The binder covered the exposed edge of a β-sheet on its target, an IclR-ED domain-containing protein from Rhizobiaceae, along with the helices on either side. One binder strand paired with that edge, a loop reached across one flank, and two helices lay against the target's C-terminal helix on the other.

Target sequence: MGMRLPACCTASGRALLAAMTDEEVKTLYPDEKLPQVTKASTETRTELLAILAEARRKGYAVEKGGTRPHMHSYGARVINSQGRSTAGVAVMLYEGDATPDVESKVVTAVQELANRLSRFGQILA

Starting minibinder, 91 residues: HKANANVGINKEDIEKDGKKIPSFELVIIAKSFDKLLKKAKKINKIISKYEKKLEKLKKKAKDGKLSEKEADKEYKKLFKEMAKELKKAAQ

A model of the two together, with the target as the first chain:
């Protein structure tokens, strides 16, 4: 049925987790050791919570190499009119192209995509 | 099959107030920025097409040409069609 990846390892998953309280995140990940997909996956819940706090502050989530080696990902959540997360969106780009200028443009694009999809968000089950 | 990974939140991760974690995710994977720009163009065109269709359905419902049940069914069908096109364009 297709591979499902842990939300803690993906940019879109991190964007969705950042909308949750730290207590809700601890319910999803009750152990300090996190699921690993690659050797670059974030190892501890303590580190994840810090990453989520930064994502809340910035308005987007970043994930580097934790899903696929050498891929950088930038994620945002789609929010309906009631403020609830209804979808995740992400861009995954090869690290060789992830200069600061390209990164800035990608972040803007993924945030704009999430915003455009918000019109459909209340239709999502 | 392909190197493209479907990424998303596990549906069993959390339920708050009886609500499920969102199951729809769109991931755009590109090996270069130029390829990313091409995919973004295609995705934006798809969204614009479906925004126009959504507005037409809303007008039909407002004009009484669709019952509430009929309108809900049409909204869900429209999103399902859009999601399929978006996922194909994102690959």
């Amino acid at each position: 049925m297709g591979m499902r990846l842990p939300a803690c390892c993906t940019a879109s998953g991190r964007a969705l987790l950042a909308a949750m309280t730290d207590e809700e995140v601890k319910t999803l990940y009750p152990d300090e050791k996190l699921p690993q997909v690659t050797k670059a996956s974030t190892e501890t819940r303590t580190e994840l919570l810090a990453i989520l706090a930064e994502a809340r502050r910035k308005g987007y989530a970043v994930e580097k190499g934790g899903t696929r080696p050498h891929m950088h990902s930038y994620g945002a959540r789609v929010i309906n009119s009631q403020g609830r997360s209804t979808a995740g969106v992400a861009v995954m780009l090869y690290e060789g192209d992830a200069t600061p200028d390209v990164e800035s443009k990608v972040v803007t694009a993924v945030q704009e995509l999430a915003n455009r999809l918000s019109r459909f968000g209340q239709i999502l089950a | 099959h392909k190197a493209n990974a479907n990424v998303g939140i596990n549906k069993e991760d959390i339920e708050k107030d009886g609500k499920k974690i969102p199951s729809f995710e769109l991931v755009i994977i590109a090996k270069s920025f130029d390829k990313l720009l091409k995919k973004a163009k295609k995705i934006n065109k798809i969204i614009s097409k479906y925004e126009k269709k959504l507005e037409k359905l809303k007008k039909k419902a407002k004009d009484g040409k669709l019952s509430e049940k009929e309108a809900d069914k049409e909204y869900k069908k429209l999103f399902k069609e859009m999601a399929k096109e978006l996922k194909k364009a994102a690959q």

On the target, the paired edge ran from G88 to M92, the loop side included A7 and L16, and the C-terminal helix presented R116, F120 and I123. All structures and binding effects described here were inferred by computation, not observed in experiments. Each design made substitutions in the working design, the best binder up to that point, and was compared with it.

## Design 1: V7F+E25S+Y75F

In the binder, loop residue V7 rested on target L5 and T10, strand residue E25 hydrogen-bonded to target S12, and Y75 in the second helix lay against target I123. The design came out behind in the prediction. The binder shifted: F7 found no stable partner, S25 only grazed target S12 and G88, and F75 stayed on I123. Serine was probably too short to keep the hydrogen bond, though the cost could not be assigned to one substitution.

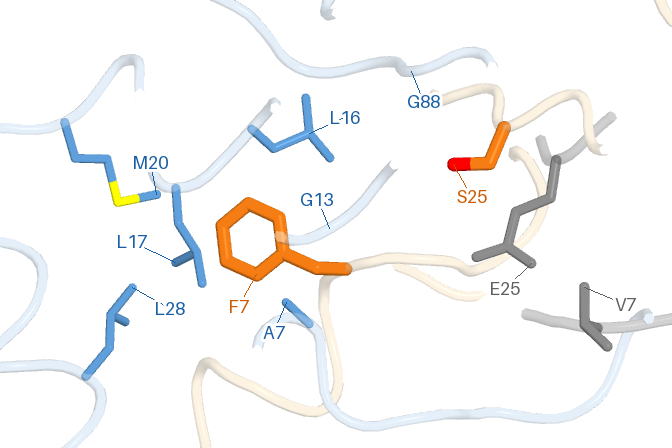
V7F and E25S (old side chains gray, new orange) with target residues in blue, including A7, L16 and G88, and the old binder laid onto the new pose. In every panel, a dashed line is a polar contact in that particular model; a bond that most other predictions lack is treated as absent in the text.

## Design 2: F24Y

Binder F24, in the pairing strand, sat against target A87 and made a backbone hydrogen bond to G88. With tyrosine there, the design came out far behind in the prediction. Y24 kept those contacts and added target T86 and L124, but the binder moved and its I9 left target A7. The added hydroxyl may have fitted poorly in these largely nonpolar surroundings; extra contacts did not mean a better fit.

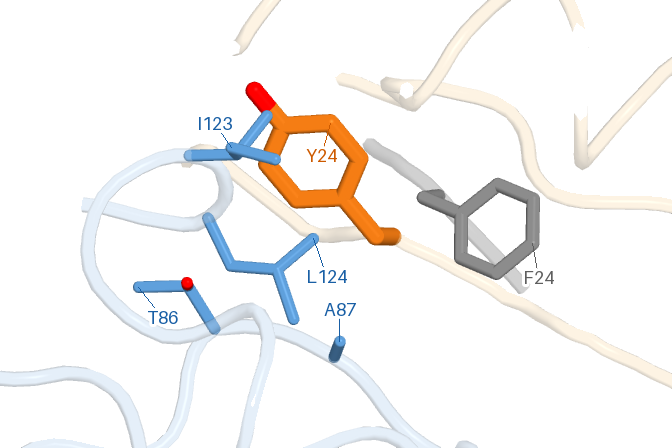
F24Y with target T86, A87, I123 and L124.

## Design 3: L26I

Further along the strand, binder L26 paired through its backbone with target G88 and A90. The prediction put the isoleucine version behind. The same hydrogen bonds remained, so the contacts did not explain the loss. Isoleucine branches closer to the backbone and may have filled the space less well.

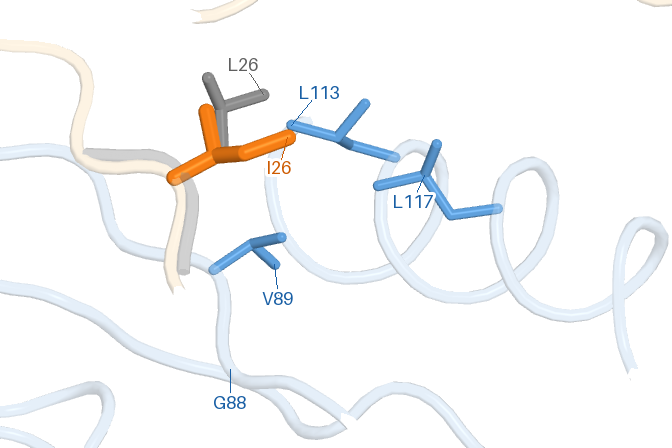
L26I with target G88, V89, L113 and L117.

## Design 4: N4D

N4, near the binder's N-terminus, had no lasting contact with the target. This design came out about level in the prediction. D4 only brushed target M1, G2 and M3, probably too lightly for its charge to matter.

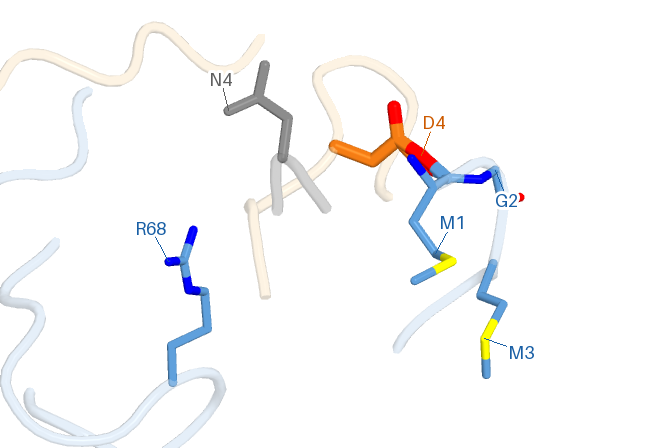
N4D with target M1, G2, M3 and R68.

## Design 5: S48G+Y50Q+E51D

All three positions lay in the binder's first helix. S48 hydrogen-bonded to target R116, Y50 rested on target F120, and E51 both formed a salt bridge with R116 and touched F120. The combination fell far behind in the prediction, and no reliable bound arrangement emerged. Glycine tends to weaken helices, glutamine lacks an aromatic ring, and aspartate has less reach than glutamate; any of these could have contributed.

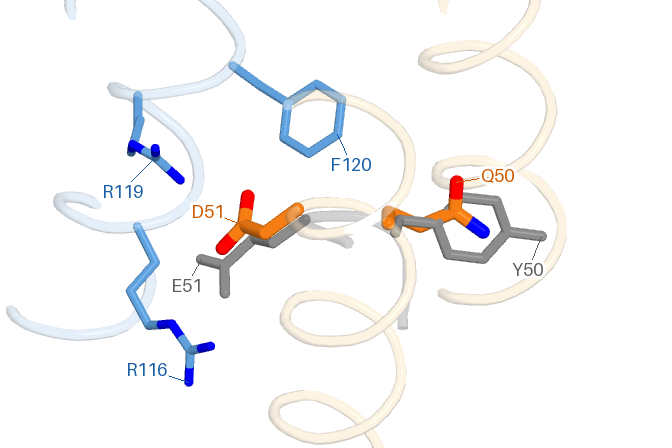
E51D and Y50Q with target R116, R119 and F120.

## Design 6: V7F+K20D+S32K

Of these binder loop residues, V7 lay on target L5 and T10, K20 had no regular partner, and S32 skimmed target L93 and D97. The design came out ahead in the prediction and became the working design.

F7 settled against target L16 and G88 and made a backbone hydrogen bond to target A7, while D20 and K32 made no more contact than their predecessors. Elsewhere, binder F24 reached target L124, and binder A30 and K31 engaged target Y94 through backbone pairing and packing, respectively. Burial of the new ring was a plausible benefit, but V7F had also been in design 1, so it could not take the credit alone.

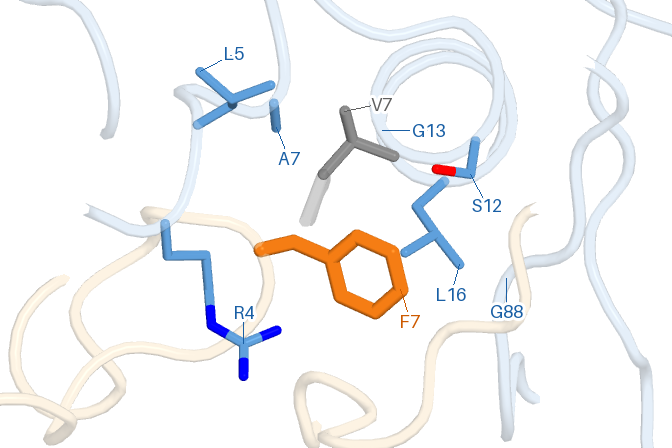
V7F with target L5, A7, L16 and G88, the old binder laid onto the new pose.

## Design 7: F7Y

Binder F7 now touched target L16 and G88 and bonded to the backbone of target A7. Tyrosine left the design behind in the prediction. In a shifted pose, Y7 lay on target L5 and M92 and hydrogen-bonded to R68, while binder A30 lost its pairing with target Y94. The hydroxyl may have drawn the ring toward a polar partner and out of its nonpolar seat.

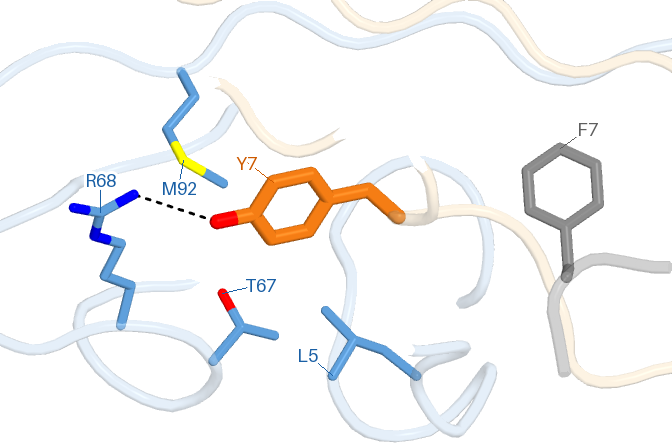
F7Y with target L5, R68 and M92, the old binder laid onto the new pose.

## Design 8: D13T+P22Y+E51F

In the binder's loop, D13 grazed target L28 and P22 nestled against target L16, S85, T86 and A87. Helical E51 contacted target R116 and F120. The prediction placed this design far behind. The binder moved, leaving T13 and Y22 in only faint contact with T86. F51 lay along target R116, R119, F120 and I123 but could form no salt bridge. Losing that charge pair, the proline's compact fit, or both probably outweighed the new packing.

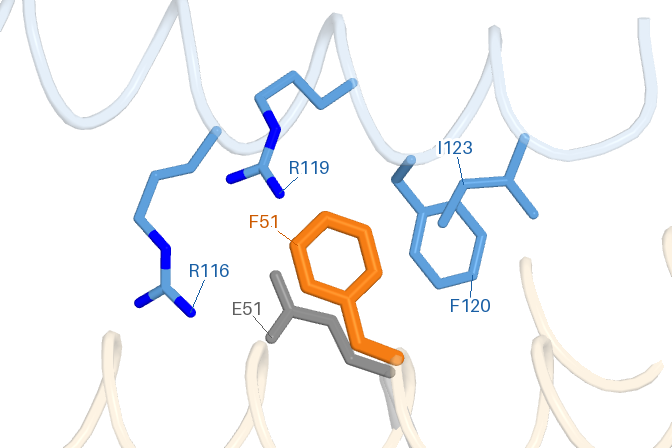
E51F with target R116, R119, F120 and I123.

## Design 9: A5Y

Binder A5, in the N-terminal loop, made only glancing contact with target R4. The substitution left the design roughly even in the prediction. Y5 did no more than alanine had, which suggested that the ring found no surface to cover.

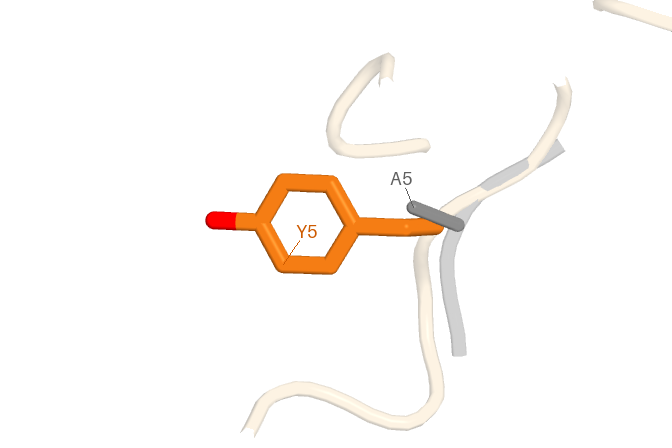
A5Y, with no target residue close enough to be drawn.

## Design 10: K31I+E55G+F79D

Binder loop residue K31 leaned on target Y94, E55 in the first helix formed a salt bridge with target R119, and F79 in the second covered target I123 and L124. The result was far behind in the prediction. I31 and D79 kept only marginal contacts, G55 had no steady one, and the pose shifted, pulling binder F7 from its site. A charge on the hydrophobic patch was a likely cost, as was glycine in a helix, but neither was tested alone.

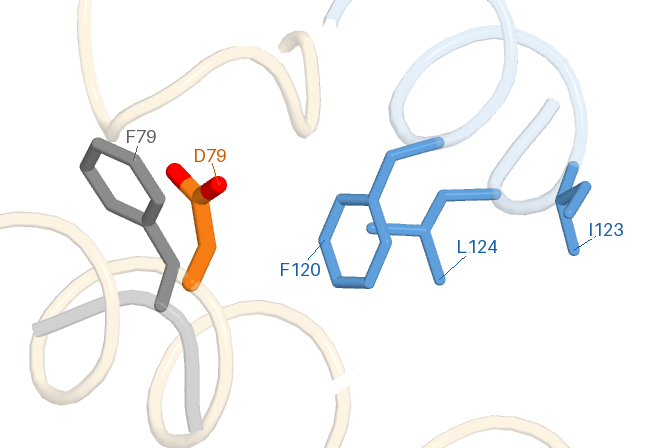
F79D with target F120, I123 and L124.

## Design 11: I9L

Binder I9, in the loop, rested on target A7 and L28. Leucine came out neither ahead nor behind in the prediction to any clear degree. It touched the same residues, so this loop position appeared to accept either side-chain shape.

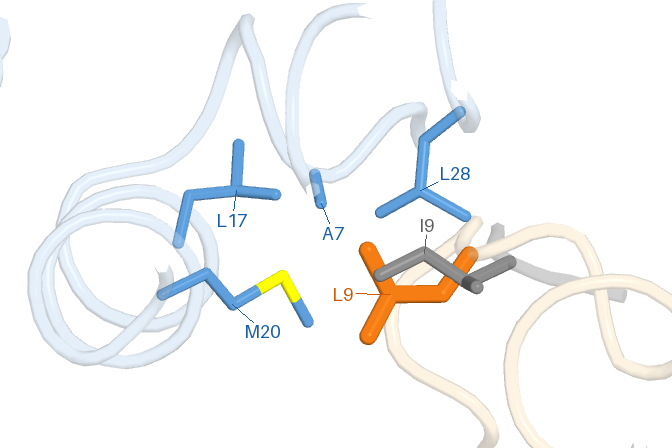
I9L with target A7, L17, M20 and L28.

## Design 12: D20N

Binder loop residue D20 had no consistent contact with the target. In the prediction, the two versions finished about even. N20 just reached target R84 and S85, and the negative charge seemed dispensable here.

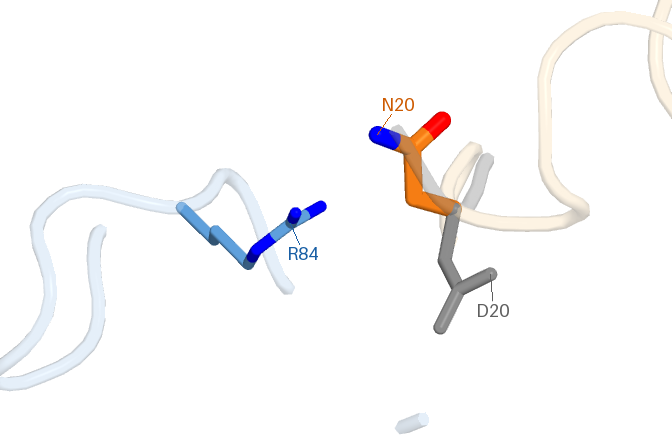
D20N with target R84.

## Design 13: N6S+K31M+E51H

In the binder, N6 lacked a steady partner, K31 lay on target Y94, and E51 paired with target R116 while touching F120. Together the substitutions came out far behind in the prediction. S6 remained free, M31 added target M71, and H51 lay on target I123 as the binder shifted. The R116 salt bridge was gone, a plausible cause, although the other substitutions may have shared the blame.

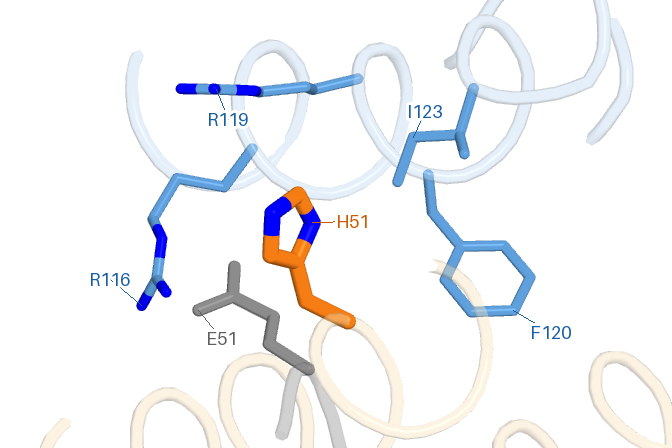
E51H with target R116, R119, F120 and I123.

## Design 14: K19Q+K32E+N44V

Binder loop residue K19 formed a salt bridge with target E24, K32 skimmed target L93 and D97, and N44 in the first helix hydrogen-bonded to target R116. This design landed far behind in the prediction. Q19 lost its partner, V44 only brushed target L113 and R116, and the altered pose dislodged binder F7. Valine's side chain cannot hydrogen-bond, and E32 put a negative charge near D97; either might have hurt.

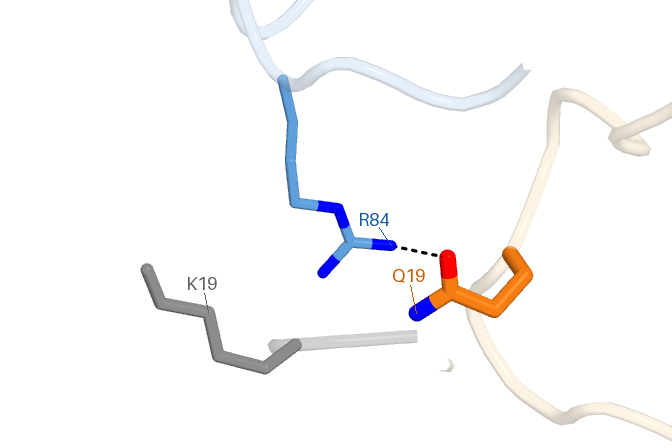
K19Q with target R84, the old binder laid onto the new pose.

## Design 15: A30V+N44E+I47W

Binder A30, at the strand's end, paired with the backbone of target M92 and Y94. In the first helix, N44 bonded to target R116, and I47 fitted against R116 and L117. The prediction left this design far behind, without a dependable pose from which to read contacts. Larger side chains at all three sites may have crowded the interface.

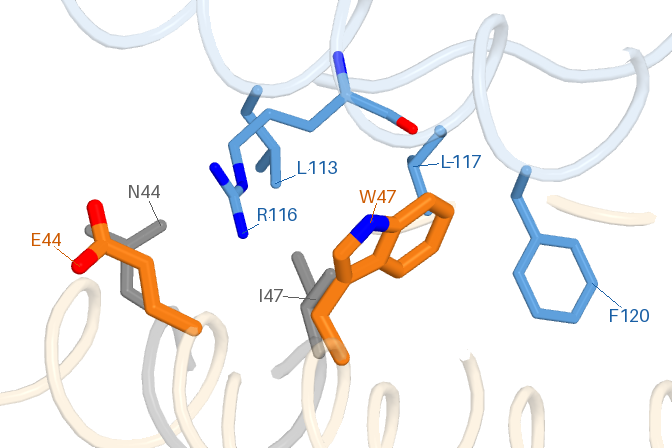
I47W and N44E with target L113, R116, L117 and F120.

## Design 16: G18W+M82I+L86Y

Binder loop residue G18 grazed target R84. In the second helix, M82 rested on target F120 and L86 lightly touched target L117. The design came out far behind in the prediction, and its placement on the target was uncertain. Tryptophan could have disrupted a turn that needed glycine, or the helix substitutions could have disturbed the binder's own packing.

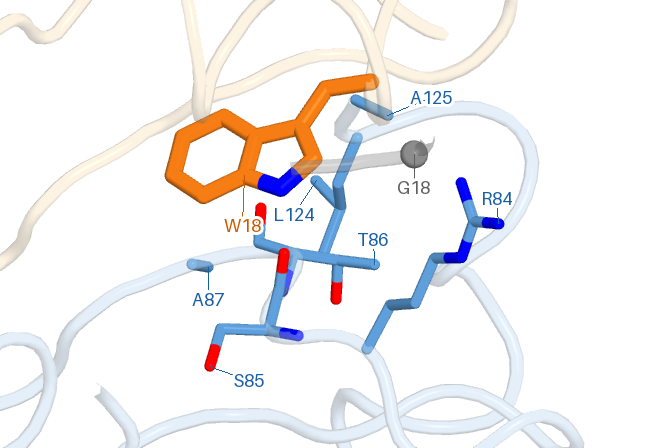
G18W with target R84, S85, T86 and A87, the variant laid onto the earlier design's pose.

## Design 17: E55Y

Binder E55, in the first helix, formed a salt bridge with target R119. Tyrosine brought the design out ahead in the prediction, and it was kept. Y55 packed against target I123, and its binder neighbors joined in: L54 met I123, L57 met L124, and K58 hydrogen-bonded to the backbone of I123. Covering this hydrophobic helix end apparently outweighed the lost salt bridge and several lost loop contacts, including the bond from binder F7 to target A7.

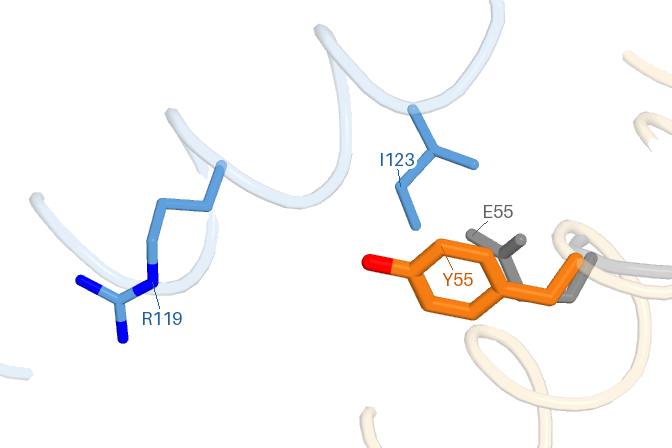
E55Y with target R119 and I123.

## What this target wants

Design 17 was the best overall, carrying V7F+K20D+S32K+E55Y. It came out far ahead of the starting binder in the prediction, with a confidently modelled interface.

Final sequence: HKANANFGINKEDIEKDGKDIPSFELVIIAKKFDKLLKKAKKINKIISKYEKKLYKLKKKAKDGKLSEKEADKEYKKLFKEMAKELKKAAQ

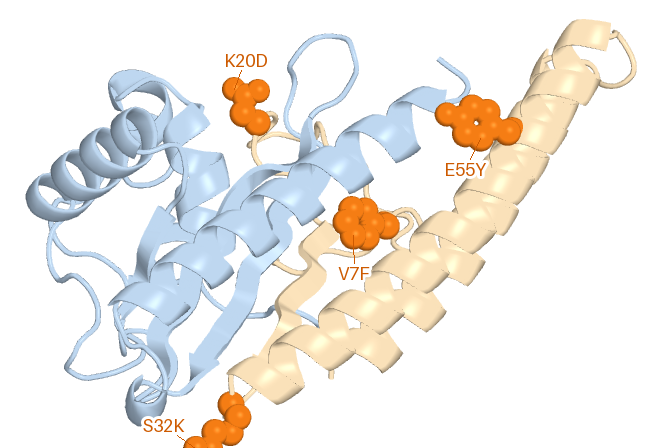
The final complex, with the target pale blue, the binder pale orange, and side chains that differ from the start as orange spheres.

The predictions favored a binder strand, F24 to A30, paired with target G88, A90, M92 and Y94. They preferred phenylalanine over tyrosine at binder position 24 and leucine over isoleucine at 26. In the loop, phenylalanine also beat tyrosine at 7, though that ring ended up against target A87. Binder positions 4, 5, 9 and 20 tolerated the substitutions tried singly there.

Along the target's C-terminal helix, the predictions favored polar partners for R116 (binder N44, S48 and E51) and hydrophobic cover for L117, F120, I123 and L124 (binder I47, Y50, L54, Y55, L57, Y75, F79 and M82). Among these, only tyrosine at 55 was tested alone. The remaining cautions came from combined substitutions and were less certain: the predictions disfavored designs that replaced binder N44 or E51, put a charge at 79, introduced glycine into the first helix, or added bulk at 18, 22, 30 or 47.